# Minibinder design against a ChrR-like cupin domain

The target is a ChrR-like cupin domain-containing protein from Micromonosporaceae.

Target sequence: MDRLTMLDSAEIDRLPWWPVPGCPGVAAKDLWSAGDQHDALISYRPGCCTPGRPHLTAHQHIWVVAGSAMIAGRTAAAGSYLHVPPRTAHPITAGPQGCLLLQIHRPLPHGGEHPPTLG

Starting binder: MTEKQREKLRKLERDQDRLSERVRRLIREILESEGDPEKRKRKEKLYRAALQETAKVNEIKEEFIVAVEEEQ

Computed backbone of the complex, before any changes:
């Protein structure tokens, strides 16, 4: 089992996009997961949106890789970063050129005494 | 948390570990099948199914944790 994962840009391009259910024009590409943690690219066609329903126990970190998006009433251009705490709504609407986001999903450890999921 | 609740949590976490290992493996297998379109299509189908199952298990675990915390 490799403990380090590297995907170059050609490999990432060859991974499949999957439609996000209920969100026309939005697709996801999983890069890595371990337990309930995951890292994914999310692609939005121009003007397409996701509702950003609050995650009950997870922090998300979002990096705008390309394009722009309206997130929580603010415009975020490529290079922007945001942190979404648990139970926080974060609706996203892509700008006129669409957007590509890197989403990093990290659930909180529960109970404090439970071992984290190994990935 | 009761011992019964801890056992259920451990089972959910084991399921998450197995599913995430499967997802990581399927990513590699998809990349390795580049010259074989039928194999790639079969791997992509398995990969999508694993992601869907992962989402269901993750939701169940989240709801379980919230319910347990509300009882305590």
């Amino acid at each position: 089992m490799d403990r380090l994962t590297m995907l170059d840009s050609a490999e990432i391009d060859r991974l499949p996009w999957w439609p996000v259910p209920g969100c026309p024009g939005v697709a996801a590409k999983d890069l890595w997961s371990a337990g309930d943690q995951h890292d994914a690219l999310i692609s939005y066609r121009p003007g397409c949106c996701t509702p950003g329903r609050p995650h009950l126990t997870a922090h998300q970190h979002i990096w705008v890789v390309a394009g722009s998006a309206m997130i929580a009433g603010r415009t975020a251009a490529a290079g922007s970063y945001l942190h979404v705490p648990p139970r926080t709504a974060h609706p996203i609407t892509a700008g006129p050129q669409g957007c590509l986001l890197l989403q990093i999903h990290r659930p909180l450890p529960h109970g404090g005494e439970h071992p984290p999921t190994l990935g | 948390m009761t011992e019964k609740q801890r056992e259920k949590l451990r089972k959910l976490e084991r399921d998450q570990d197995r599913l995430s290992e499967r997802v990581r493996r399927l990513i590699r297998e998809i990349l390795e099948s580049e010259g074989d379109p039928e194999k790639r299509k079969r791997k992509e189908k398995l990969y999508r199914a694993a992601l869907q199952e992962t989402a269901k298990v993750n939701e169940i675990k989240e709801e379980f944790i919230v319910a347990v915390e509300e009882e305590q």

Every structure and outcome here comes from model prediction, not experiment.

## The two helices and the target's Asp30–Asp36 stretch

R40Q + N58H + I65Q is predicted to be strongly affinity-reducing. In the starting design, binder Arg40 hydrogen-bonds to the backbone of target Arg14, while Asn58 and Ile65 rest against target Asp36 and His110. With all three replaced, the binder cannot be placed reliably, and no single mutation can be blamed.

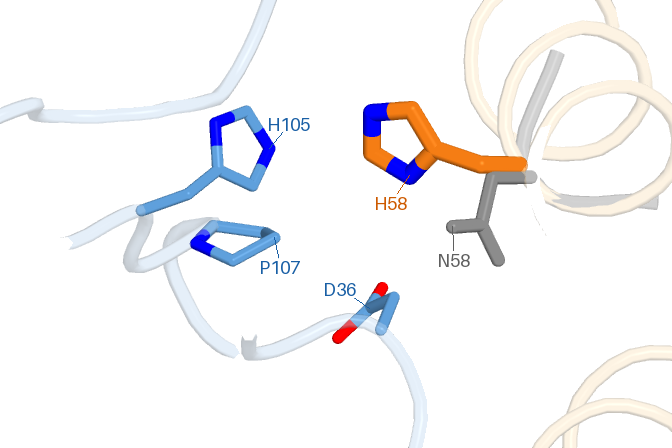
N58H near target Asp36, His105 and Pro107, with the old side chain gray, the new one orange and target residues blue. Dashes in these pictures mark polar contacts in a single prediction; the text goes by what most predictions agree on, which may be fewer bonds.

For R24E + Y47G, predicted affinity declines sharply. Binder Arg24 lies against target Trp32 and bonds to the Ser33 backbone; Tyr47 covers target Pro16 and Trp18 and bonds to the Asp30 backbone. The variant has no dependable pose, so the starting design remains the parent.

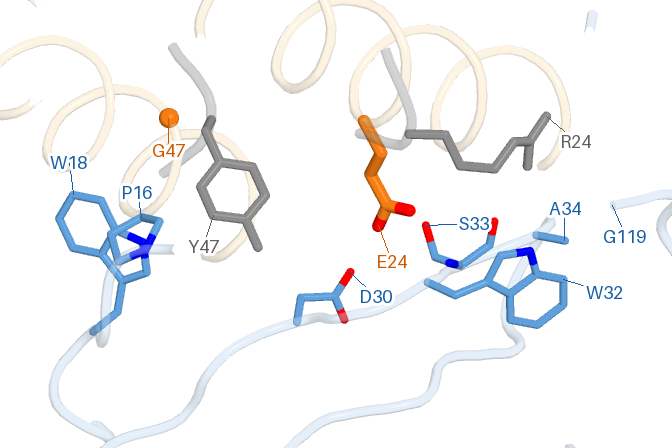
R24E + Y47G overlaid on the parent's pose, near target Pro16, Trp18, Asp30, Trp32 and Ser33.

The modeled complex suggests that R24E + I27K + I65V tightens binding, and this design becomes the parent. Binder Lys27 keeps the isoleucine's contact with target Leu15, adding a salt bridge to Asp30 and a hydrogen bond to the Leu31 backbone. Lysine suits a site that offers both a greasy surface and an acid. Binder Glu24 still reaches target Trp32 and the Ser33 backbone but sits near Asp30, a repulsion the lysine may offset. Binder Val65 retains target His110, while Tyr47 loses its backbone bond. The gain belongs to the three mutations together.

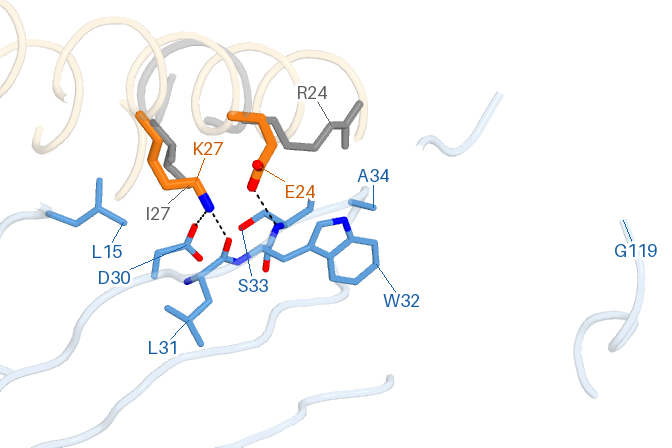
I27K and R24E beside target Leu15, Asp30, Leu31, Trp32 and Ser33.

Q5E + E7K + R48Y is predicted to weaken binding greatly. Of these binder positions, only Arg48 has a steady partner, target Trp18. Tyrosine may fit that ring less well than a flexible cation, but without a trustworthy pose this is conjecture.

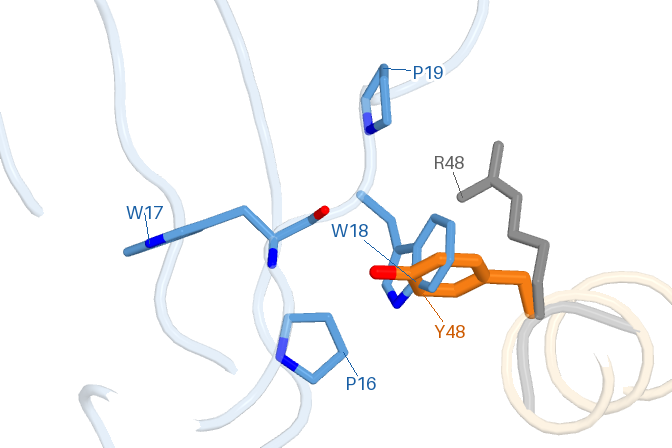
R48Y overlaid on the parent's pose, near target Pro16, Trp17, Trp18 and Pro19.

## The patch around target Arg14 and Leu15

With Q16L + L31W, predicted affinity falls steeply. In the parent, binder Gln16 lies along target Gly35 and Asp36, and Leu31 nestles among target Glu11, Arg14 and Leu15. The variant has no settled placement; tryptophan may be too bulky, or leucine too nonpolar beside the aspartate.

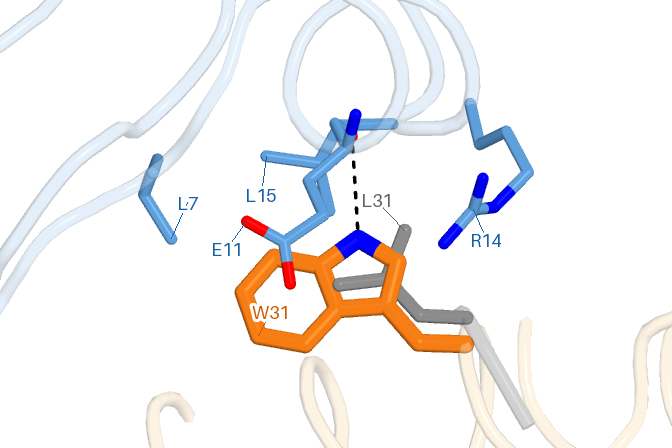
L31W among target Leu7, Glu11, Arg14 and Leu15.

Modeling suggests that L31Y + E34V binds far more loosely than the parent. It puts another ring on the same patch and removes the salt bridge from binder Glu34 to target Arg14. Either could explain why the pose becomes uncertain.

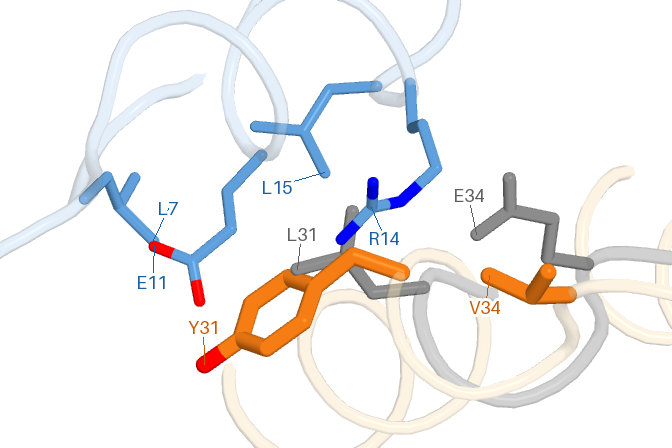
L31Y + E34V near target Glu11, Arg14 and Leu15.

The prediction for L31A + R40E is a large loss of affinity. Alanine offers the patch much less surface, and glutamate cannot donate the hydrogen bond that binder Arg40 makes to the target Arg14 backbone. No reliable complex emerges to separate these effects.

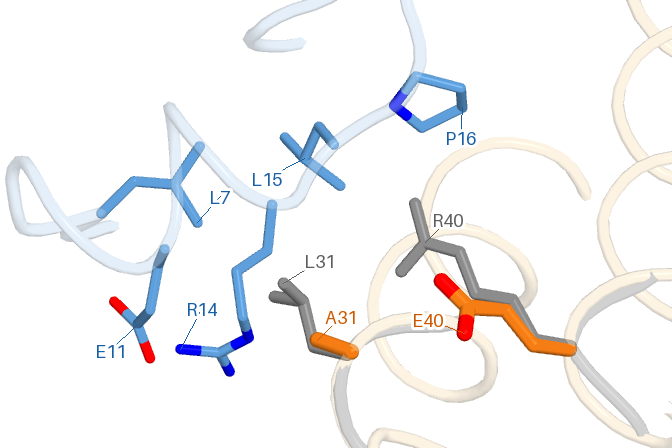
L31A + R40E overlaid on the parent's pose, near target Glu11, Arg14, Leu15 and Pro16.

For V23A + K27S + R40E, computed affinity drops sharply. Binder Val23 only grazes target Asp30 and Ser33, so the likelier causes are the loss of the Lys27 salt bridge and the charge reversal at binder position 40. The pose is again unresolved.

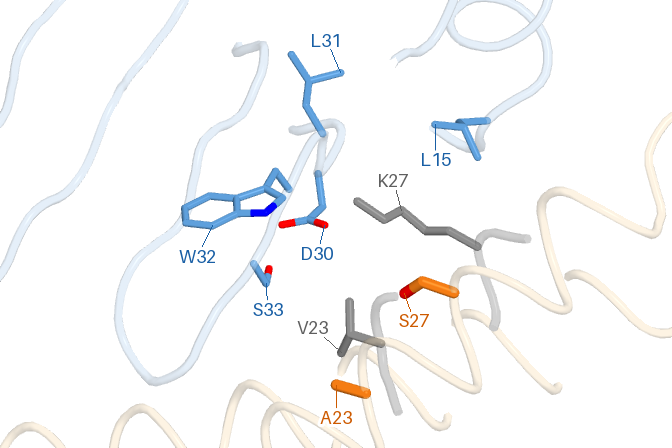
K27S and V23A overlaid on the parent's pose, near target Leu15, Asp30 and Ser33.

## Polar contacts along both helices

The modeled complex suggests that E44M + R48N + E69H loosens binding greatly. Binder Glu44 leaves target Pro16 and Trp18, its methionine replacement meeting Pro19 instead. Binder Asn48 meets target Pro21 rather than Trp18, and His69 gives up the glutamate's salt bridge to target Arg87. The whole binder shifts: its Lys27, Ile30 and Leu31 move onto target Trp18, while its Gln16 and Ser20 lose contacts with target Ser33, Gly35 and Asp36. The new packing apparently does not compensate.

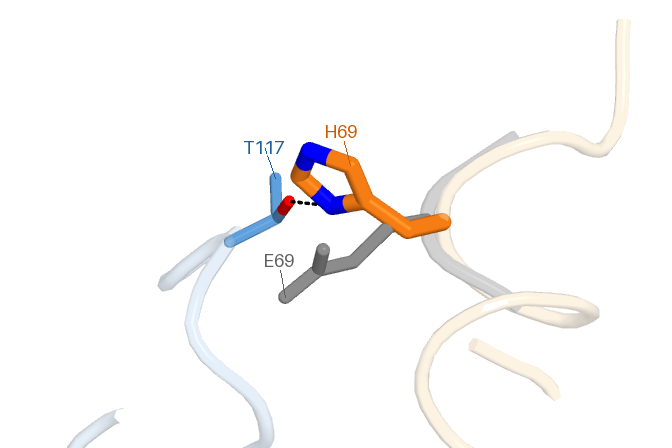
E69H near target Thr117, with the old binder overlaid on the new pose.

K27E + R40K + E62R is predicted to be strongly affinity-reducing. Binder Glu27 would face target Asp30 with a like charge, and Lys40 may not reproduce the arginine's backbone bond. Arg62 removes a carboxylate that accepts hydrogen bonds from the backbone of target Leu56 and Thr57. No credible pose remains to rank these causes.

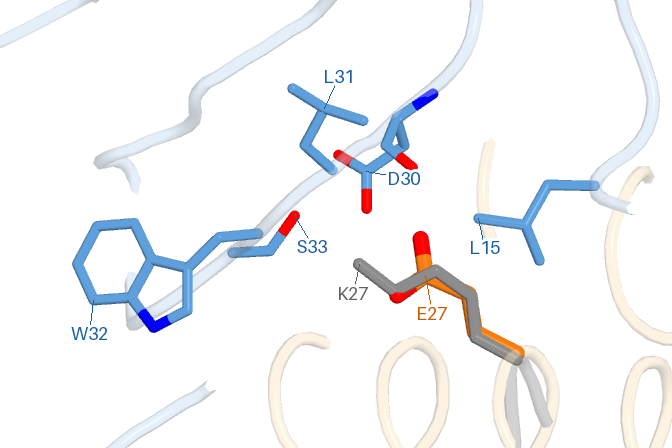
K27E overlaid on the parent's pose, near target Leu15, Asp30 and Leu31.

For Q16H + S20Q + E24A, predicted affinity declines severely. All three parent residues line target Trp32 to Asp36. Binder Ser20 sits close against Ser33, Ala34 and Gly35, bonding to the glycine backbone, so glutamine may be too large there. Ala24 cannot make a side-chain hydrogen bond. The model finds no convincing placement.

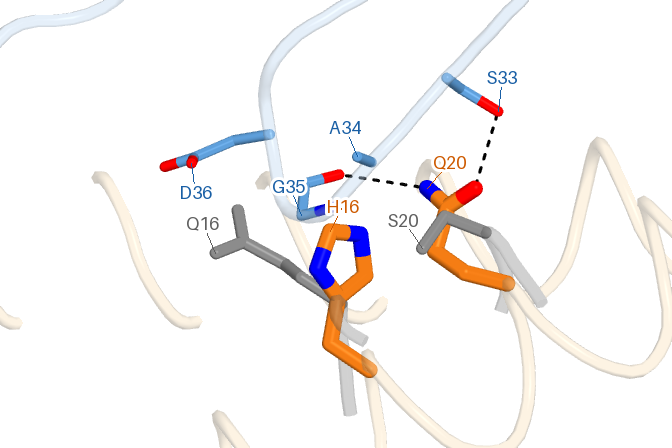
S20Q and Q16H along target Ser33, Ala34, Gly35 and Asp36.

Modeling suggests that E24D + E69M binds much more weakly than the parent. The shorter binder Asp24 may fall short of target Trp32 and Ser33, and Met69 cannot pair with target Arg87. With the pose uncertain, both remain possible explanations.

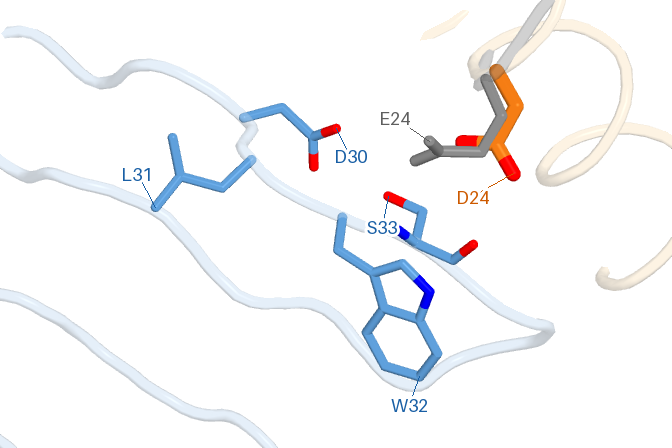
E24D overlaid on the parent's pose, near target Asp30, Trp32 and Ser33.

## Helix 2 and its neighbors

E7K + Y47G is predicted to be affinity-enhancing and becomes the parent. Binder position 7 has no steady target contact before or after. Gly47 surrenders the tyrosine's packing against target Pro16 and Trp18, only brushing the latter. Meanwhile binder Leu51 gains contact with Trp18, and binder Glu24 and Glu62 add hydrogen bonds to target Ser33 and Thr57. Removing the ring may let the helices settle closer, although neither mutation is tested alone. Both appeared in much weaker predicted binders earlier, so the accompanying residues matter.

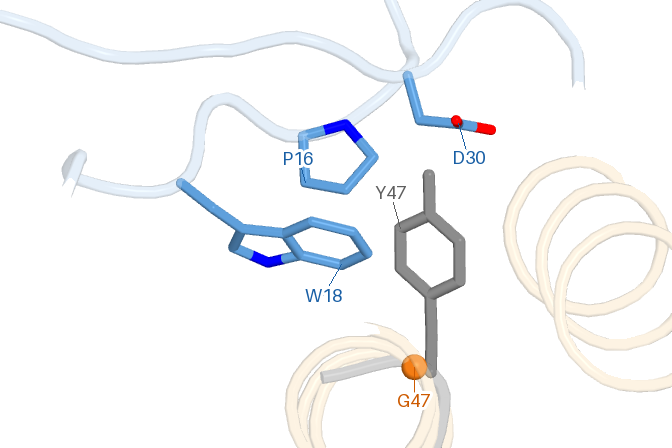
Y47G beside target Pro16, Trp18 and Asp30.

For T54L + E71S, predicted affinity holds about steady, and the parent is kept. Neither binder position normally engages the target. Leu54 just skims target Gly35, Ser71 makes no lasting contact, and the added bond from binder Glu24 to target Ser33 disappears without evident cost.

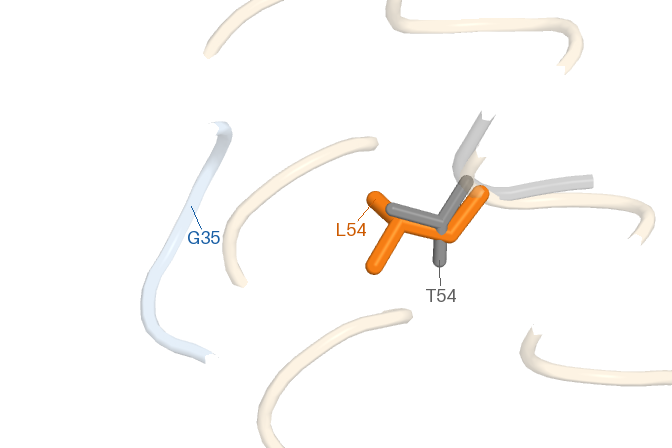
T54L near target Gly35.

The modeled complex suggests that V65E + E69L loosens binding. Binder Val65 rests against target His110, whereas glutamate only skirts His110 and Thr57, suggesting that a nonpolar side chain fits better. Binder Glu69, which in this parent merely grazes His110, becomes a leucine with no steady partner. Binder Glu24 again loses its added bond.

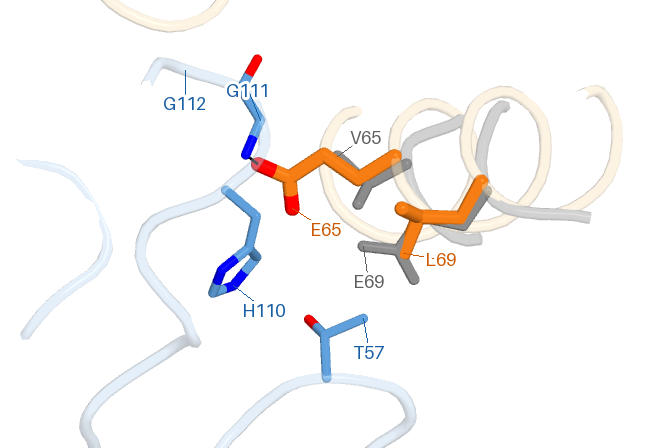
V65E + E69L near target Thr57, His110, Gly111 and Gly112.

E24R + E44M + N58S is predicted to reduce affinity greatly. Binder Arg24 keeps the target Ser33 backbone bond but loses the other Ser33 bond and the Trp32 contact, and it may repel binder Lys27. Ser58 hardly reaches target Asp36, which the asparagine contacted. Met44 retains target Pro16 and gains a backbone hydrogen bond to Trp18, apparently too little to compensate.

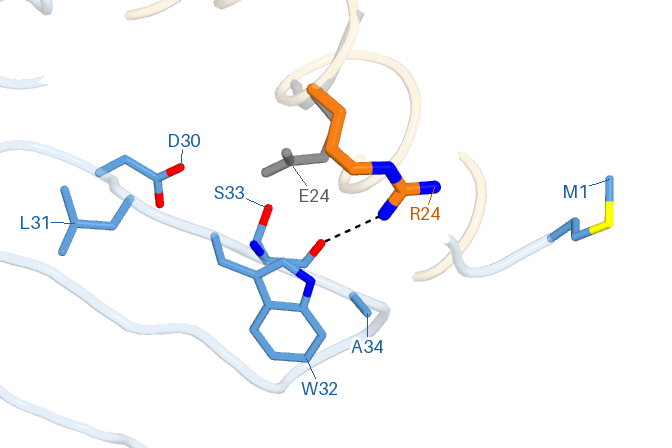
E24R beside target Asp30, Trp32 and Ser33.

For L31F + E69D, computed affinity plunges. Binder Glu69 has little contact to lose, so suspicion falls on phenylalanine replacing leucine against target Glu11, Arg14 and Leu15. As with every other replacement of binder Leu31, the pose cannot be trusted.

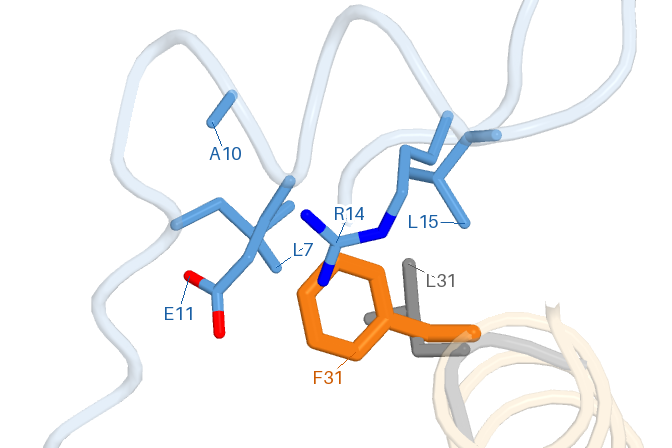
L31F overlaid on the parent's pose, near target Leu7, Glu11, Arg14 and Leu15.

The modeled complex suggests that E24Q + E69W binds less tightly than the parent. Binder Gln24 replaces the repulsion with a hydrogen bond to target Asp30 and keeps Trp32 and one Ser33 bond, though not the backbone one. Binder Trp69 lies against target Thr57 and Pro116, and binder Lys27 and Glu44 gain bonds to the target backbone. These mostly favorable contacts do not explain the decline.

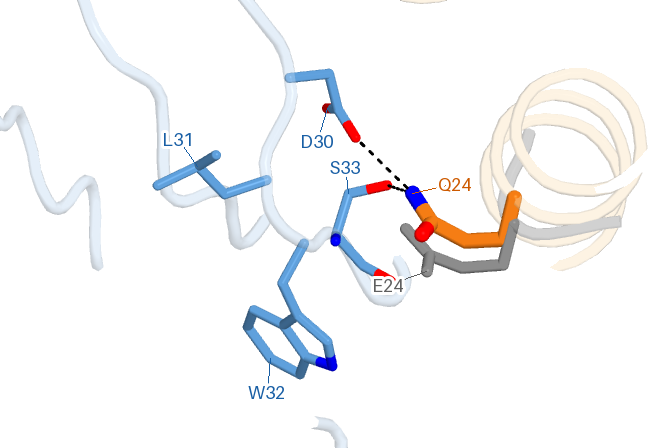
E24Q beside target Asp30, Trp32 and Ser33.

## The resulting design

The best design carries E7K + R24E + I27K + Y47G + I65V. It is predicted to bind far better than the starting design, with a confidently modeled interface.

Final binder: MTEKQRKKLRKLERDQDRLSERVERLKREILESEGDPEKRKRKEKLGRAALQETAKVNEIKEEFVVAVEEEQ

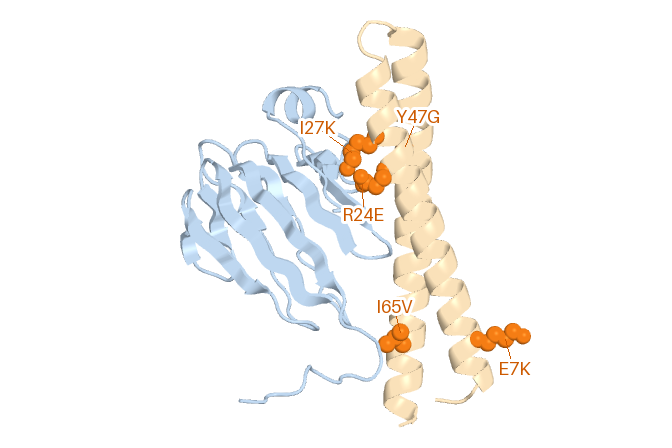
The final complex, with the target pale blue, the binder pale orange and side chains that differ from the start as orange spheres.

## What this target wants

Because mutations come in groups, single-position preferences are inferences. On binder helix 1, the predictions favor Gln16 and a small Ser20 along target Ser33 to Asp36, Glu24 against Trp32 and Ser33, and Lys27 spanning Leu15 and Asp30. Target Arg14 is held by a medium-sized aliphatic Leu31, an acidic Glu34 and the hydrogen-bond donor Arg40.

On helix 2, they favor Glu44 against target Pro16, with Arg48 and Leu51 against Trp18. Polar Asn58 and cationic Lys61 meet target Asp36, Glu62 bonds to Leu56 and Thr57, and nonpolar Val65 and Val66 cover His110 and Leu56. Gly47 is favored only alongside the other retained mutations.

The predictions argue against aromatics or alanine at binder position 31, replacing Arg40 or Lys27, shortening Glu24 and putting an acid at position 65. Every design that replaces Glu69 also fares worse, though always with other mutations present. Extra contacts alone do not ensure tighter predicted binding.